# A nanobody against the helix and strand of an Amphi-Trp domain

A lone cysteine marks the site studied here, on an Amphi-Trp domain-containing protein from Chloroflexota. It lies in a strand beside a largely hydrophobic helical surface. All structures and outcomes below were predicted by a model, and none was checked by experiment.

Target sequence: MSQNKEPQHKYFNLKSQDLKTQLQNLENYISIASKEKIEIWIDSDQETFLAIAPLKAVTAKLKCSILEVEKGIWRIKLSSY

Starting nanobody: QVQLQESGGGLVQAGGSLRLSCAASGRLFGVTAFGWFRQAPGTEREFVAAITWSGDITYYADSVKGRFTISIDKAKNTVYLQMNSLKPEDTAVYYCAAEFLLPSGDFETYWGQGTQVTVSS

Predicted complex (target, then binder):
């Protein structure tokens, strides 16, 4: 990966995966964000994922934000405080 | 500013049941979900269950699936946690949480004060 001035992050695309799979993967992503102290970007097309992910992230002391990157596709960003 | 007040905690024998209530008051504009969390002495606060504001979707920690049920009564702005088949390991302070989506795209979480649940063997 090219090194430049942009913040480092890892990207995961969960689009087209069912909700159960998306939520199972979320556990791993939270662990990565917490342990490695990097920003994690997750693209999801599931409304429930957007509602649940921030609540699960808060116990790992991660903050959470959302951006619509395409119609019906949201990017959730997990980062340390 | 939302305010969350938990109630319904107490002492119960293993195998028993309790129902926790979380009354939400104040501003609910922007609320997306509610959750229950718990914390035993000397441990990190852990996720228990969540429900979307619509009430359509719930999610549970593996340790409580099949025993706990989260629900919402939007007319009363109250979230419930029905806890069945309680085990000593469920002993903790239980916290209600509300999740808000801000216009900035940031999520914000508000907490209640907690209610103690003690399960004796």
């Amino acid at each position: 990966m090219s090194q430049n001035k942009e913040p480092q992050h890892k990207y995961f695309n969960l689009k087209s995966q069912d909700l159960k799979t998306q939520l199972q993967n979320l556990e791993n992503y939270i662990s990565i964000a917490s342990k490695e102290k990097i920003e994690i970007w997750i693209d999801s097309d599931q409304e429930t994922f957007l509602a649940i992910a921030p609540l699960k992230a808060v116990t790992a002391k991660l903050k959470c934000s959302i951006l619509e990157v395409e119609k019906g596709i949201w990017r959730i960003k997990l980062s340390s405080y | 500013q939302v305010q969350l007040q938990e109630s319904g905690g107490g002492l119960v024998q293993a195998g028993g049941s309790l129902r926790l209530s979380c009354a939400a008051s104040g501003r609910l504009f922007g609320v997306t979900a509610f959750g229950w969390f718990r914390q035993a002495p000397g441990t990190e606060r852990e996720f228990v269950a969540a429900i979307t504001w619509s009430g359509d979707i719930t999610y549970y920690a593996d340790s409580v699936k099949g025993r706990f049920t989260i629900s919402i009564d939007k007319a009363k702005n109250t979230v419930y946690l029905q806890m069945n088949s309680l085990k000593p390991e469920d002993t903790a302070v239980y916290y209600c949480a509300a999740e808000f989506l801000l216009p900035s795209g940031d999520f914000e979480t508000y907490w209640g004060q907690g209610t103690q649940v003690t399960v004796s063997s």

Numbering runs sequentially along each chain and follows no antibody scheme. Mutations were always in the nanobody, and each mutant was built from and compared with the incumbent, the best design so far.

## CDR3 and the floor of the interface

The first mutant combined Asp106 to His with Phe107 to Leu. Asp106 grazed the target's Cys64 and Ser65, while Phe107 lay against Pro54, Cys64 and Ile66 and shared a backbone hydrogen bond with Cys64. Predicted affinity decreased sharply, and the model could not place the nanobody with confidence. Leucine may have lacked the flat surface needed to bridge helix and strand, although His106 could also have contributed.

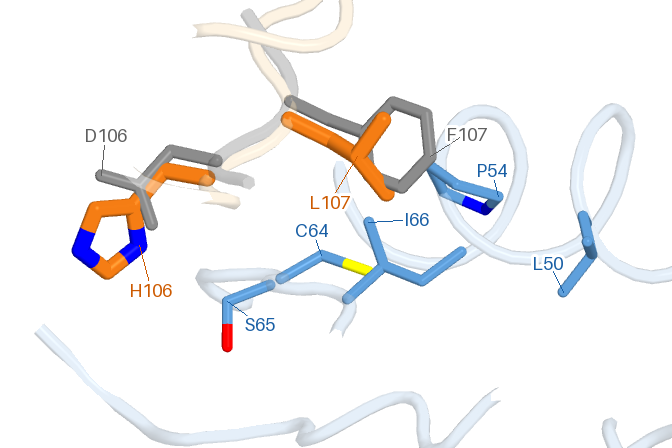
Phe107 to Leu and Asp106 to His near Pro54, Cys64 and Ile66, with old side chains gray, new ones orange and target residues blue. Each close-up shows one of several predicted models, with close polar atoms joined by dashes; the discussion ignores those that don't recur across predictions.

Next came Glu99 to Gln and Phe107 to Trp, changing two residues that met the target's Pro54; Glu99 also touched Leu55. The predicted loss was large, with no reliable binding arrangement. Glutamine nearly preserves glutamate's shape, making the bulky indole the likelier problem.

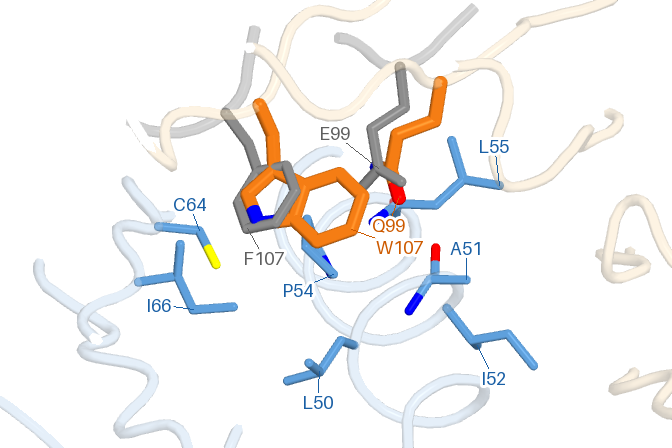
Phe107 to Trp and Glu99 to Gln near target Pro54, Leu55 and Ile66.

Gly35 to Phe in CDR1 was paired with Asp106 to Thr. The glycine had only brushed the target's Leu55, as Asp106 had the strand. Computed binding fell steeply and the complex became uncertain. A ring replacing a hydrogen may have crowded the floor of the interface.

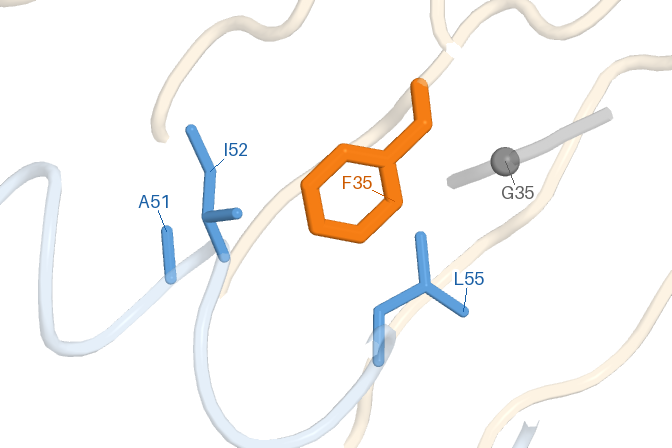
Gly35 to Phe near target Ala51, Ile52 and Leu55.

## The CDR2 edge and the CDR3 loop

In CDR2, one mutant carried Ser54 to Arg and Tyr59 to Val. Ser54 had no stable target partner, whereas Tyr59 rested on the target's Leu23, Ile52 and Lys56. Predicted binding was improved, and both mutations were carried forward. Val59 kept only Ile52, Arg54 made no lasting contact, and the nanobody's Glu99 gained a hydrogen bond to the target's Leu55 backbone. The smaller valine perhaps let the helix settle better, but neither mutation was tested alone.

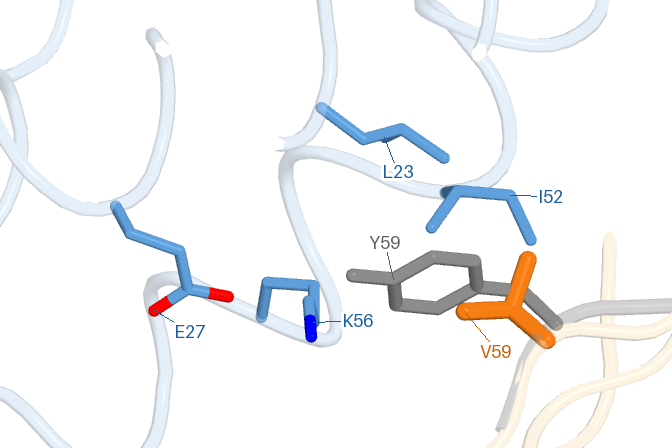
Tyr59 to Val near target Leu23, Ile52 and Lys56.

Phe100 to His and Leu102 to Arg altered CDR3 residues that had no persistent contact with the target. By the model, this mutant was less likely to bind. Neither new residue engaged the target, though the nanobody's Thr32 and Thr109 picked up Ala51 and Val58, respectively. The contacts did not explain the loss.

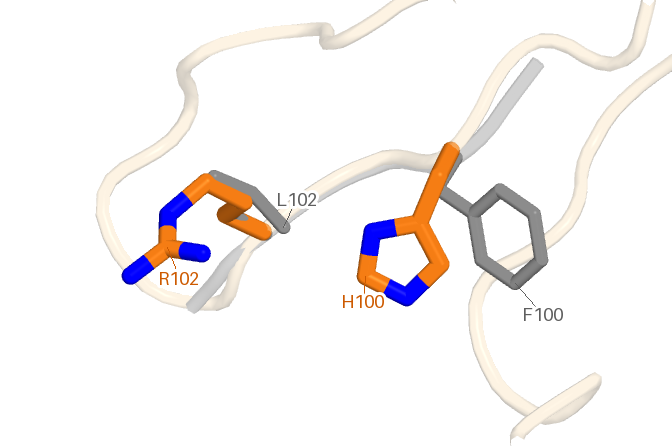
Phe100 to His and Leu102 to Arg, with no target residue close enough to be drawn.

## Facing the central helix

Phe34 to Leu accompanied Glu99 to Phe. Phe34 skimmed the target's Leu55, while Glu99 touched Pro54 and Leu55 and bonded to the latter's backbone. Predicted affinity dropped far below the incumbent's, and no dependable complex emerged. A rigid ring may not have fitted against the helix, or the nanobody's core may have missed Phe34.

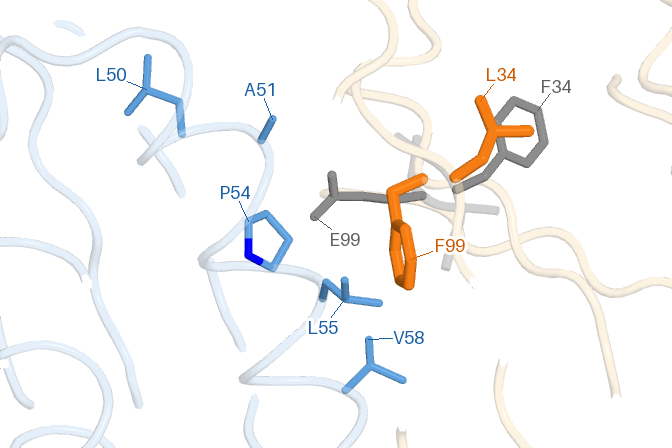
Glu99 to Phe and Phe34 to Leu near target Pro54 and Leu55.

Ala50 to Tyr and Gly105 to Tyr enlarged two small residues. Ala50 lightly touched the target's Ile52 and Leu55, and Gly105 made a backbone hydrogen bond with Ile66. Predicted binding was greatly reduced, leaving the nanobody's placement unresolved. Crowding between Tyr50 and the helix was one plausible cause.

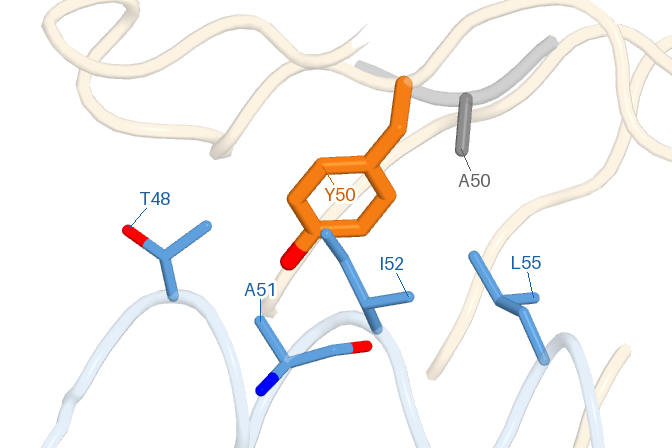
Ala50 to Tyr near target Ile52 and Leu55.

Thr52 to Ser and Asp106 to Glu were conservative mutations. Thr52 leaned on the target's Ile52, and Asp106 sat loosely by Cys64 and Ser65. Computed binding went down. Ser52 hardly reached Ile52, while Glu106 behaved like the aspartate, suggesting that threonine's methyl group had supplied useful hydrophobic contact.

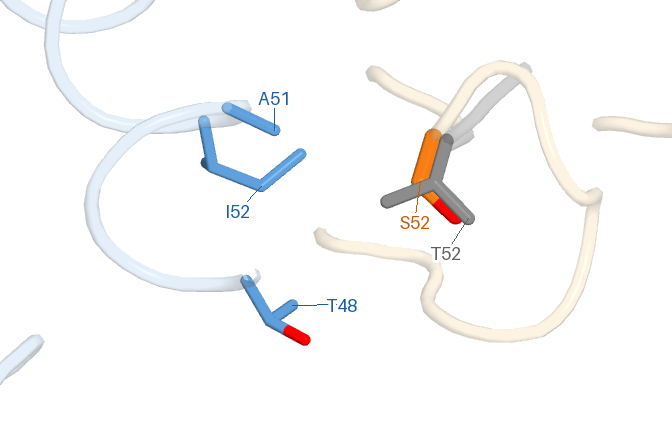
Thr52 to Ser near target Thr48, Ala51 and Ile52.

## Along the strand and its flanks

Gly105 to Arg and Asp106 to Met changed the segment running beside the target strand. Gly105 offered only its backbone bond to Ile66, and Asp106 only glancing contact with Cys64 and Ser65. Predicted affinity increased, making this the incumbent. Arg105 kept the bond and also rested against Ile66, Met106 covered the target's Lys63, Cys64 and Ser65, and Val59 reached its Leu23. The long side chains probably buried more of the strand without disturbing the backbone pairing.

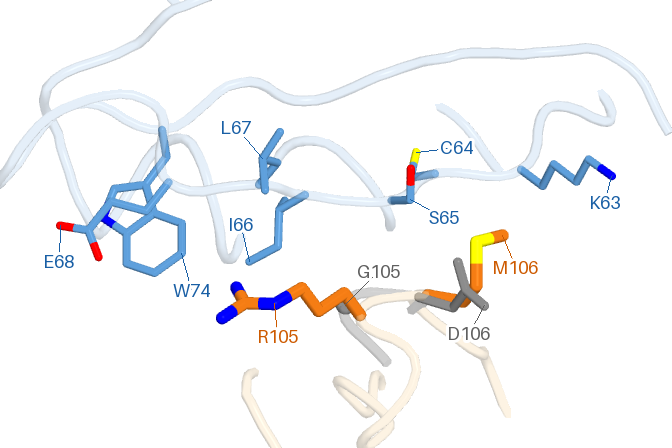
Gly105 to Arg and Asp106 to Met along target Lys63 through Leu67.

Arg54 to His, Ile57 to Gln and Leu101 to Tyr came together. Arg54 had no steady partner, Ile57 contacted the target's Thr48, and Leu101 its Ile66. A large predicted loss followed. His54 stayed unengaged, Gln57 retained Thr48, and Thr52 gained contact with the helix, but Tyr101 only grazed Ile66 and Arg105 no longer rested on it. Poorer burial of that isoleucine may have been responsible.

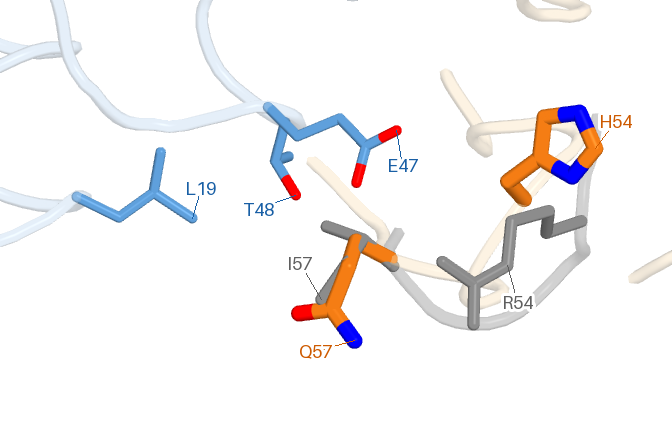
Ile57 to Gln and Arg54 to His near target Leu19, Glu47 and Thr48.

Another mutant joined Val59 to Thr, Leu101 to Phe and Phe107 to Tyr. Val59 touched the target's Leu23 and Ile52, Leu101 its Ile66, and Phe107 spanned Pro54, Cys64 and Ile66. The model made it much less likely to bind. Tyr107 bonded to the target's Leu50 backbone and lost Cys64, while Thr59 held the target only loosely. Phe101 kept Ile66, but Arg105 stopped leaning on it. The hydroxyl may have drawn the loop off its strand pairing, though the three effects could not be separated.

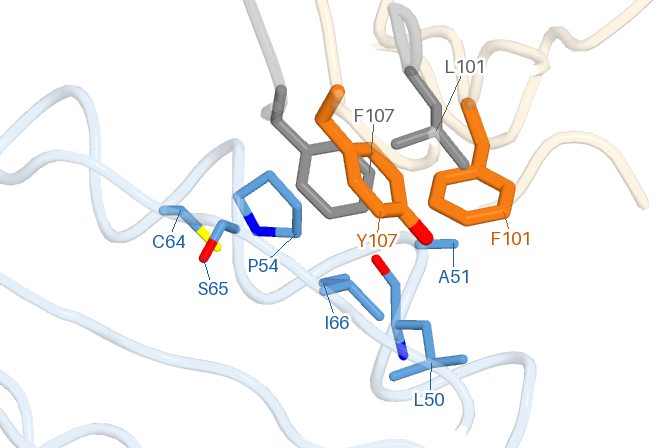
Phe107 to Tyr and Leu101 to Phe near target Leu50, Pro54, Cys64 and Ile66.

## Between helix and strand

Phe34 to Tyr, Arg54 to Ile and Phe107 to Trp were then combined. Phe34 just reached the target's Leu55, Arg54 was unpartnered, and Phe107 sat among Pro54, Cys64 and Ile66. Computed binding went down heavily, with no trustworthy placement. Both Trp107 mutants had now behaved this way, consistent with limited room for an indole.

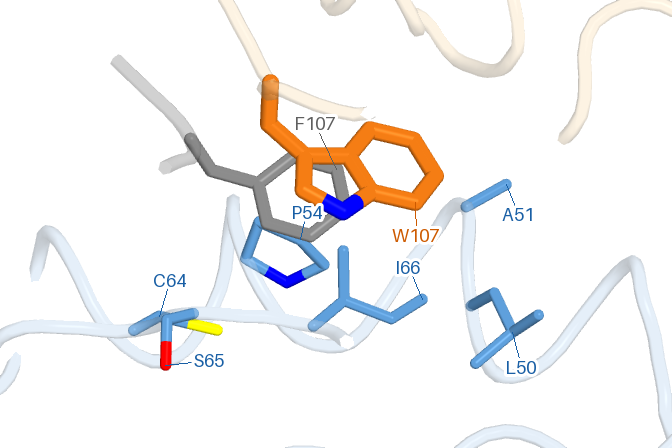
Phe107 to Trp near target Pro54, Cys64 and Ile66.

Ala97 to Val was tried with Phe107 to Tyr. Ala97 brushed the target's Leu55, and Phe107 bridged helix and strand as before. Predicted affinity decreased greatly. Val97 pressed on Leu55 and Tyr107 kept the phenylalanine's contacts, backbone bond included, but the framework's Phe37 lost the target's Val58. Valine may have displaced the helix, or burying a hydroxyl may have been costly.

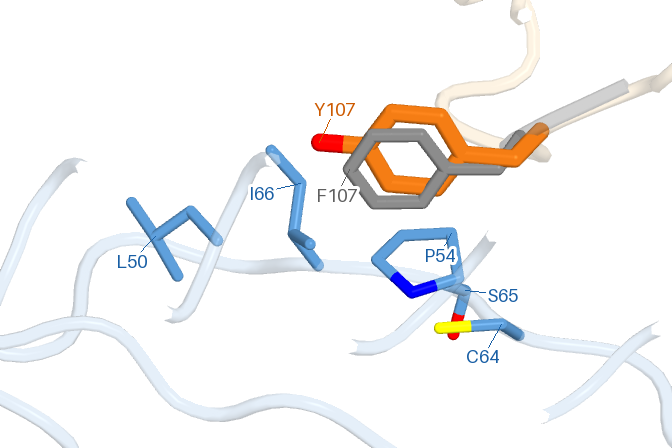
Phe107 to Tyr near target Leu50, Pro54, Cys64 and Ile66.

Asp56 to Gly, Glu99 to Ala and Met106 to Asp all shortened side chains. Asp56 had no steady contact, Glu99 met the target's Pro54 and Leu55 and bonded to the Leu55 backbone, and Met106 covered Lys63 through Ser65. The result was a predicted gain, and all three passed into the incumbent. Ala99 kept both neighbors without the bond, Gly56 stayed unengaged, and Asp106 only grazed the strand. The nanobody's Thr32 now touched Ala51 and hydrogen-bonded to its backbone, and Thr52 reached Thr48. Removing a charge from a hydrophobic surface plausibly allowed a closer fit, though Ala99 was not isolated.

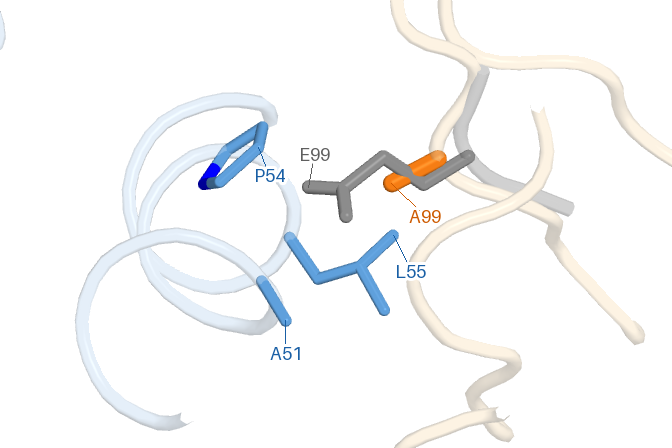
Glu99 to Ala near target Ala51, Pro54 and Leu55.

## CDR1 and CDR3 against the helix

Thr32 to Tyr, Asp106 to Tyr and Thr109 to Leu added bulk. Thr32 bonded to the target's Ala51, Asp106 skirted the strand, and Thr109 touched Val58. Predicted binding was markedly reduced. Tyr32 shifted to the target's Leu50 and Pro54, Tyr106 covered Lys63 through Ser65, and Leu109 added Thr59. Despite further new contacts, Phe37 lost Val58 and Thr52 lost Thr48 and Ile52, as though the larger residues had tilted the helix out of its seat.

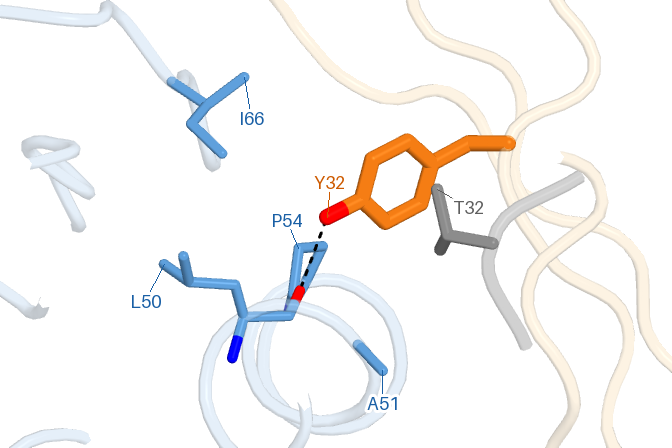
Thr32 to Tyr near target Leu50, Ala51 and Pro54.

Val59 to Ala was coupled with Ala99 to Phe. The valine contacted the target's Leu23 and Ile52, and the alanine its Pro54 and Leu55. This brought a severe predicted loss and no convincing complex. With the earlier Phe99 mutant, it suggested too little space for a ring there, although trimming Val59 may also have mattered.

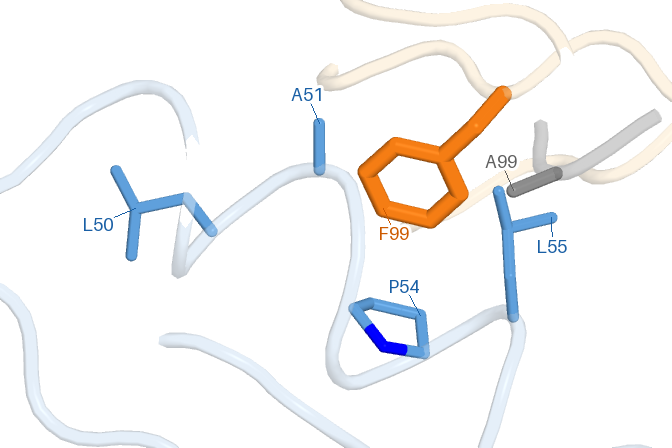
Ala99 to Phe near target Ala51, Pro54 and Leu55.

## The strand pairing and its neighbors

Arg105 to Gly was paired with Asp106 to Glu. Arg105 lay along the target's Ile66 and Leu67 and bonded to the Ile66 backbone, while Asp106 brushed Cys64 and Ser65. Predicted binding was essentially unchanged, and the incumbent stayed. Gly105 kept only the backbone bond, and Glu106 remained peripheral. In this background, the arginine side chain appeared dispensable.

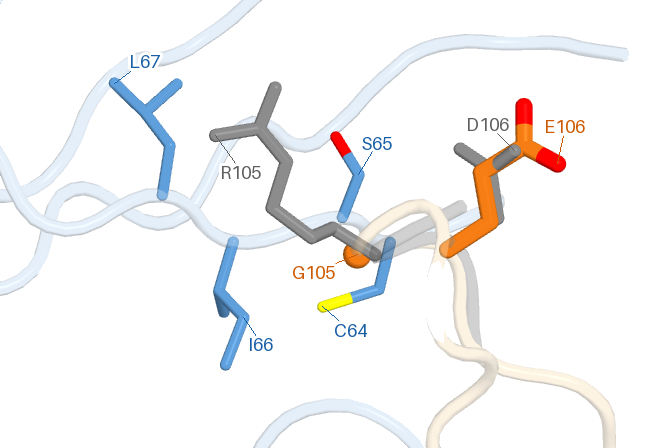
Arg105 to Gly and Asp106 to Glu along target Cys64 through Leu67.

Arg105 to Gly was also tested with Phe107 to Met, replacing two residues that touched the target's Ile66 and paired with its strand. Predicted affinity decreased. Both backbone bonds survived and Met107 retained Pro54 and Cys64, but neither side chain covered Ile66. Since Gly105 had just been tolerated, the missing ring was the likelier cause.

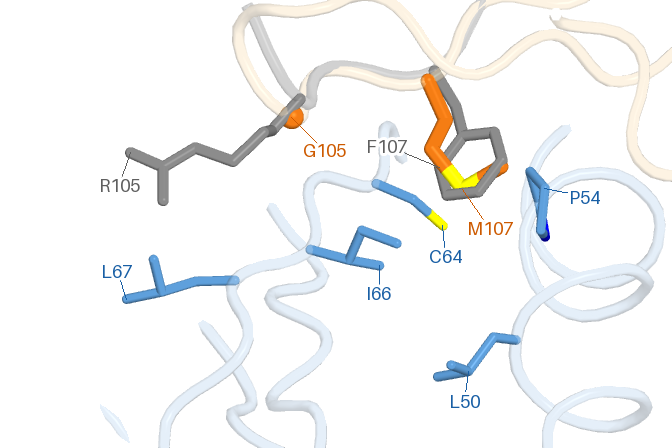
Phe107 to Met and Arg105 to Gly near target Pro54, Cys64 and Ile66.

Ala33 to Asn, Ile57 to Leu and Phe107 to Leu changed residues contacting, respectively, the target's Ala51, its Thr48, and its Pro54, Cys64 and Ile66. Computed binding dropped steeply, and the model settled on no credible arrangement. This echoed the earlier Leu107 mutant, though asparagine could also have crowded Ala51.

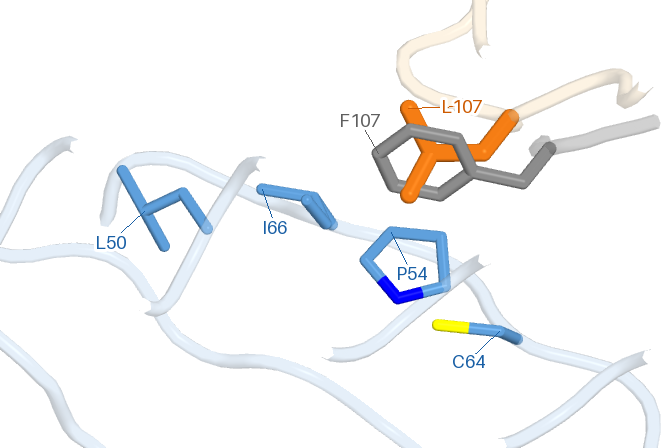
Phe107 to Leu near target Pro54, Cys64 and Ile66.

## The whole interface

The best design carried Ser54 to Arg, Asp56 to Gly, Tyr59 to Val, Glu99 to Ala and Gly105 to Arg. Its predicted binding was far better than the starting nanobody's, and its interface was modelled with confidence. In this complex Arg54 formed a salt bridge with the target's Glu47, a contact not seen when it was introduced.

Final nanobody: QVQLQESGGGLVQAGGSLRLSCAASGRLFGVTAFGWFRQAPGTEREFVAAITWRGGITVYADSVKGRFTISIDKAKNTVYLQMNSLKPEDTAVYYCAAAFLLPSRDFETYWGQGTQVTVSS

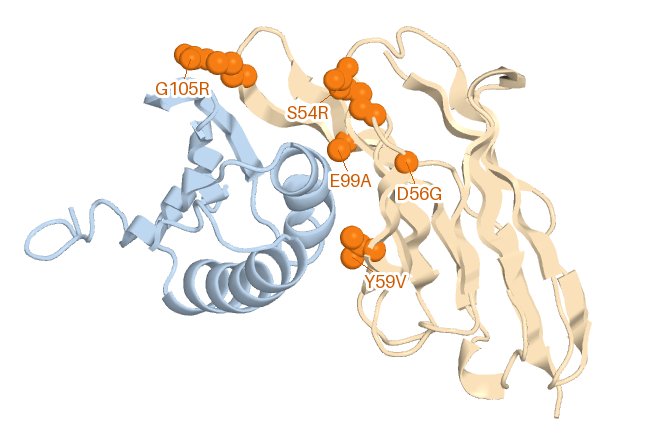
The final complex, with the target pale blue, the nanobody pale orange and side chains that differ from the start as orange spheres.

The predictions favored a binder that paired its backbone with the target's Cys64 and Ile66 through positions 107 and 105, and set Phe107 between that strand and Pro54. Every mutant replacing this phenylalanine lost predicted affinity, although each carried other mutations. Leu101 helped cover Ile66, while the side chains at 105 and 106 seemed more negotiable.

Against the helix, the model favored compact residues: Ala99 at the target's Pro54 and Leu55, Thr32 and Ala33 at Ala51, and Thr52 and Val59 at Ile52, with Ile57 beside Thr48. The framework's Phe37, Phe47 and Trp111 covered the stretch from Leu55 to Thr59. The predictions argued for avoiding aromatic bulk at binder positions 32, 35, 50, 99 and 101, and for distrusting extra contacts that came at the expense of the helix's close fit.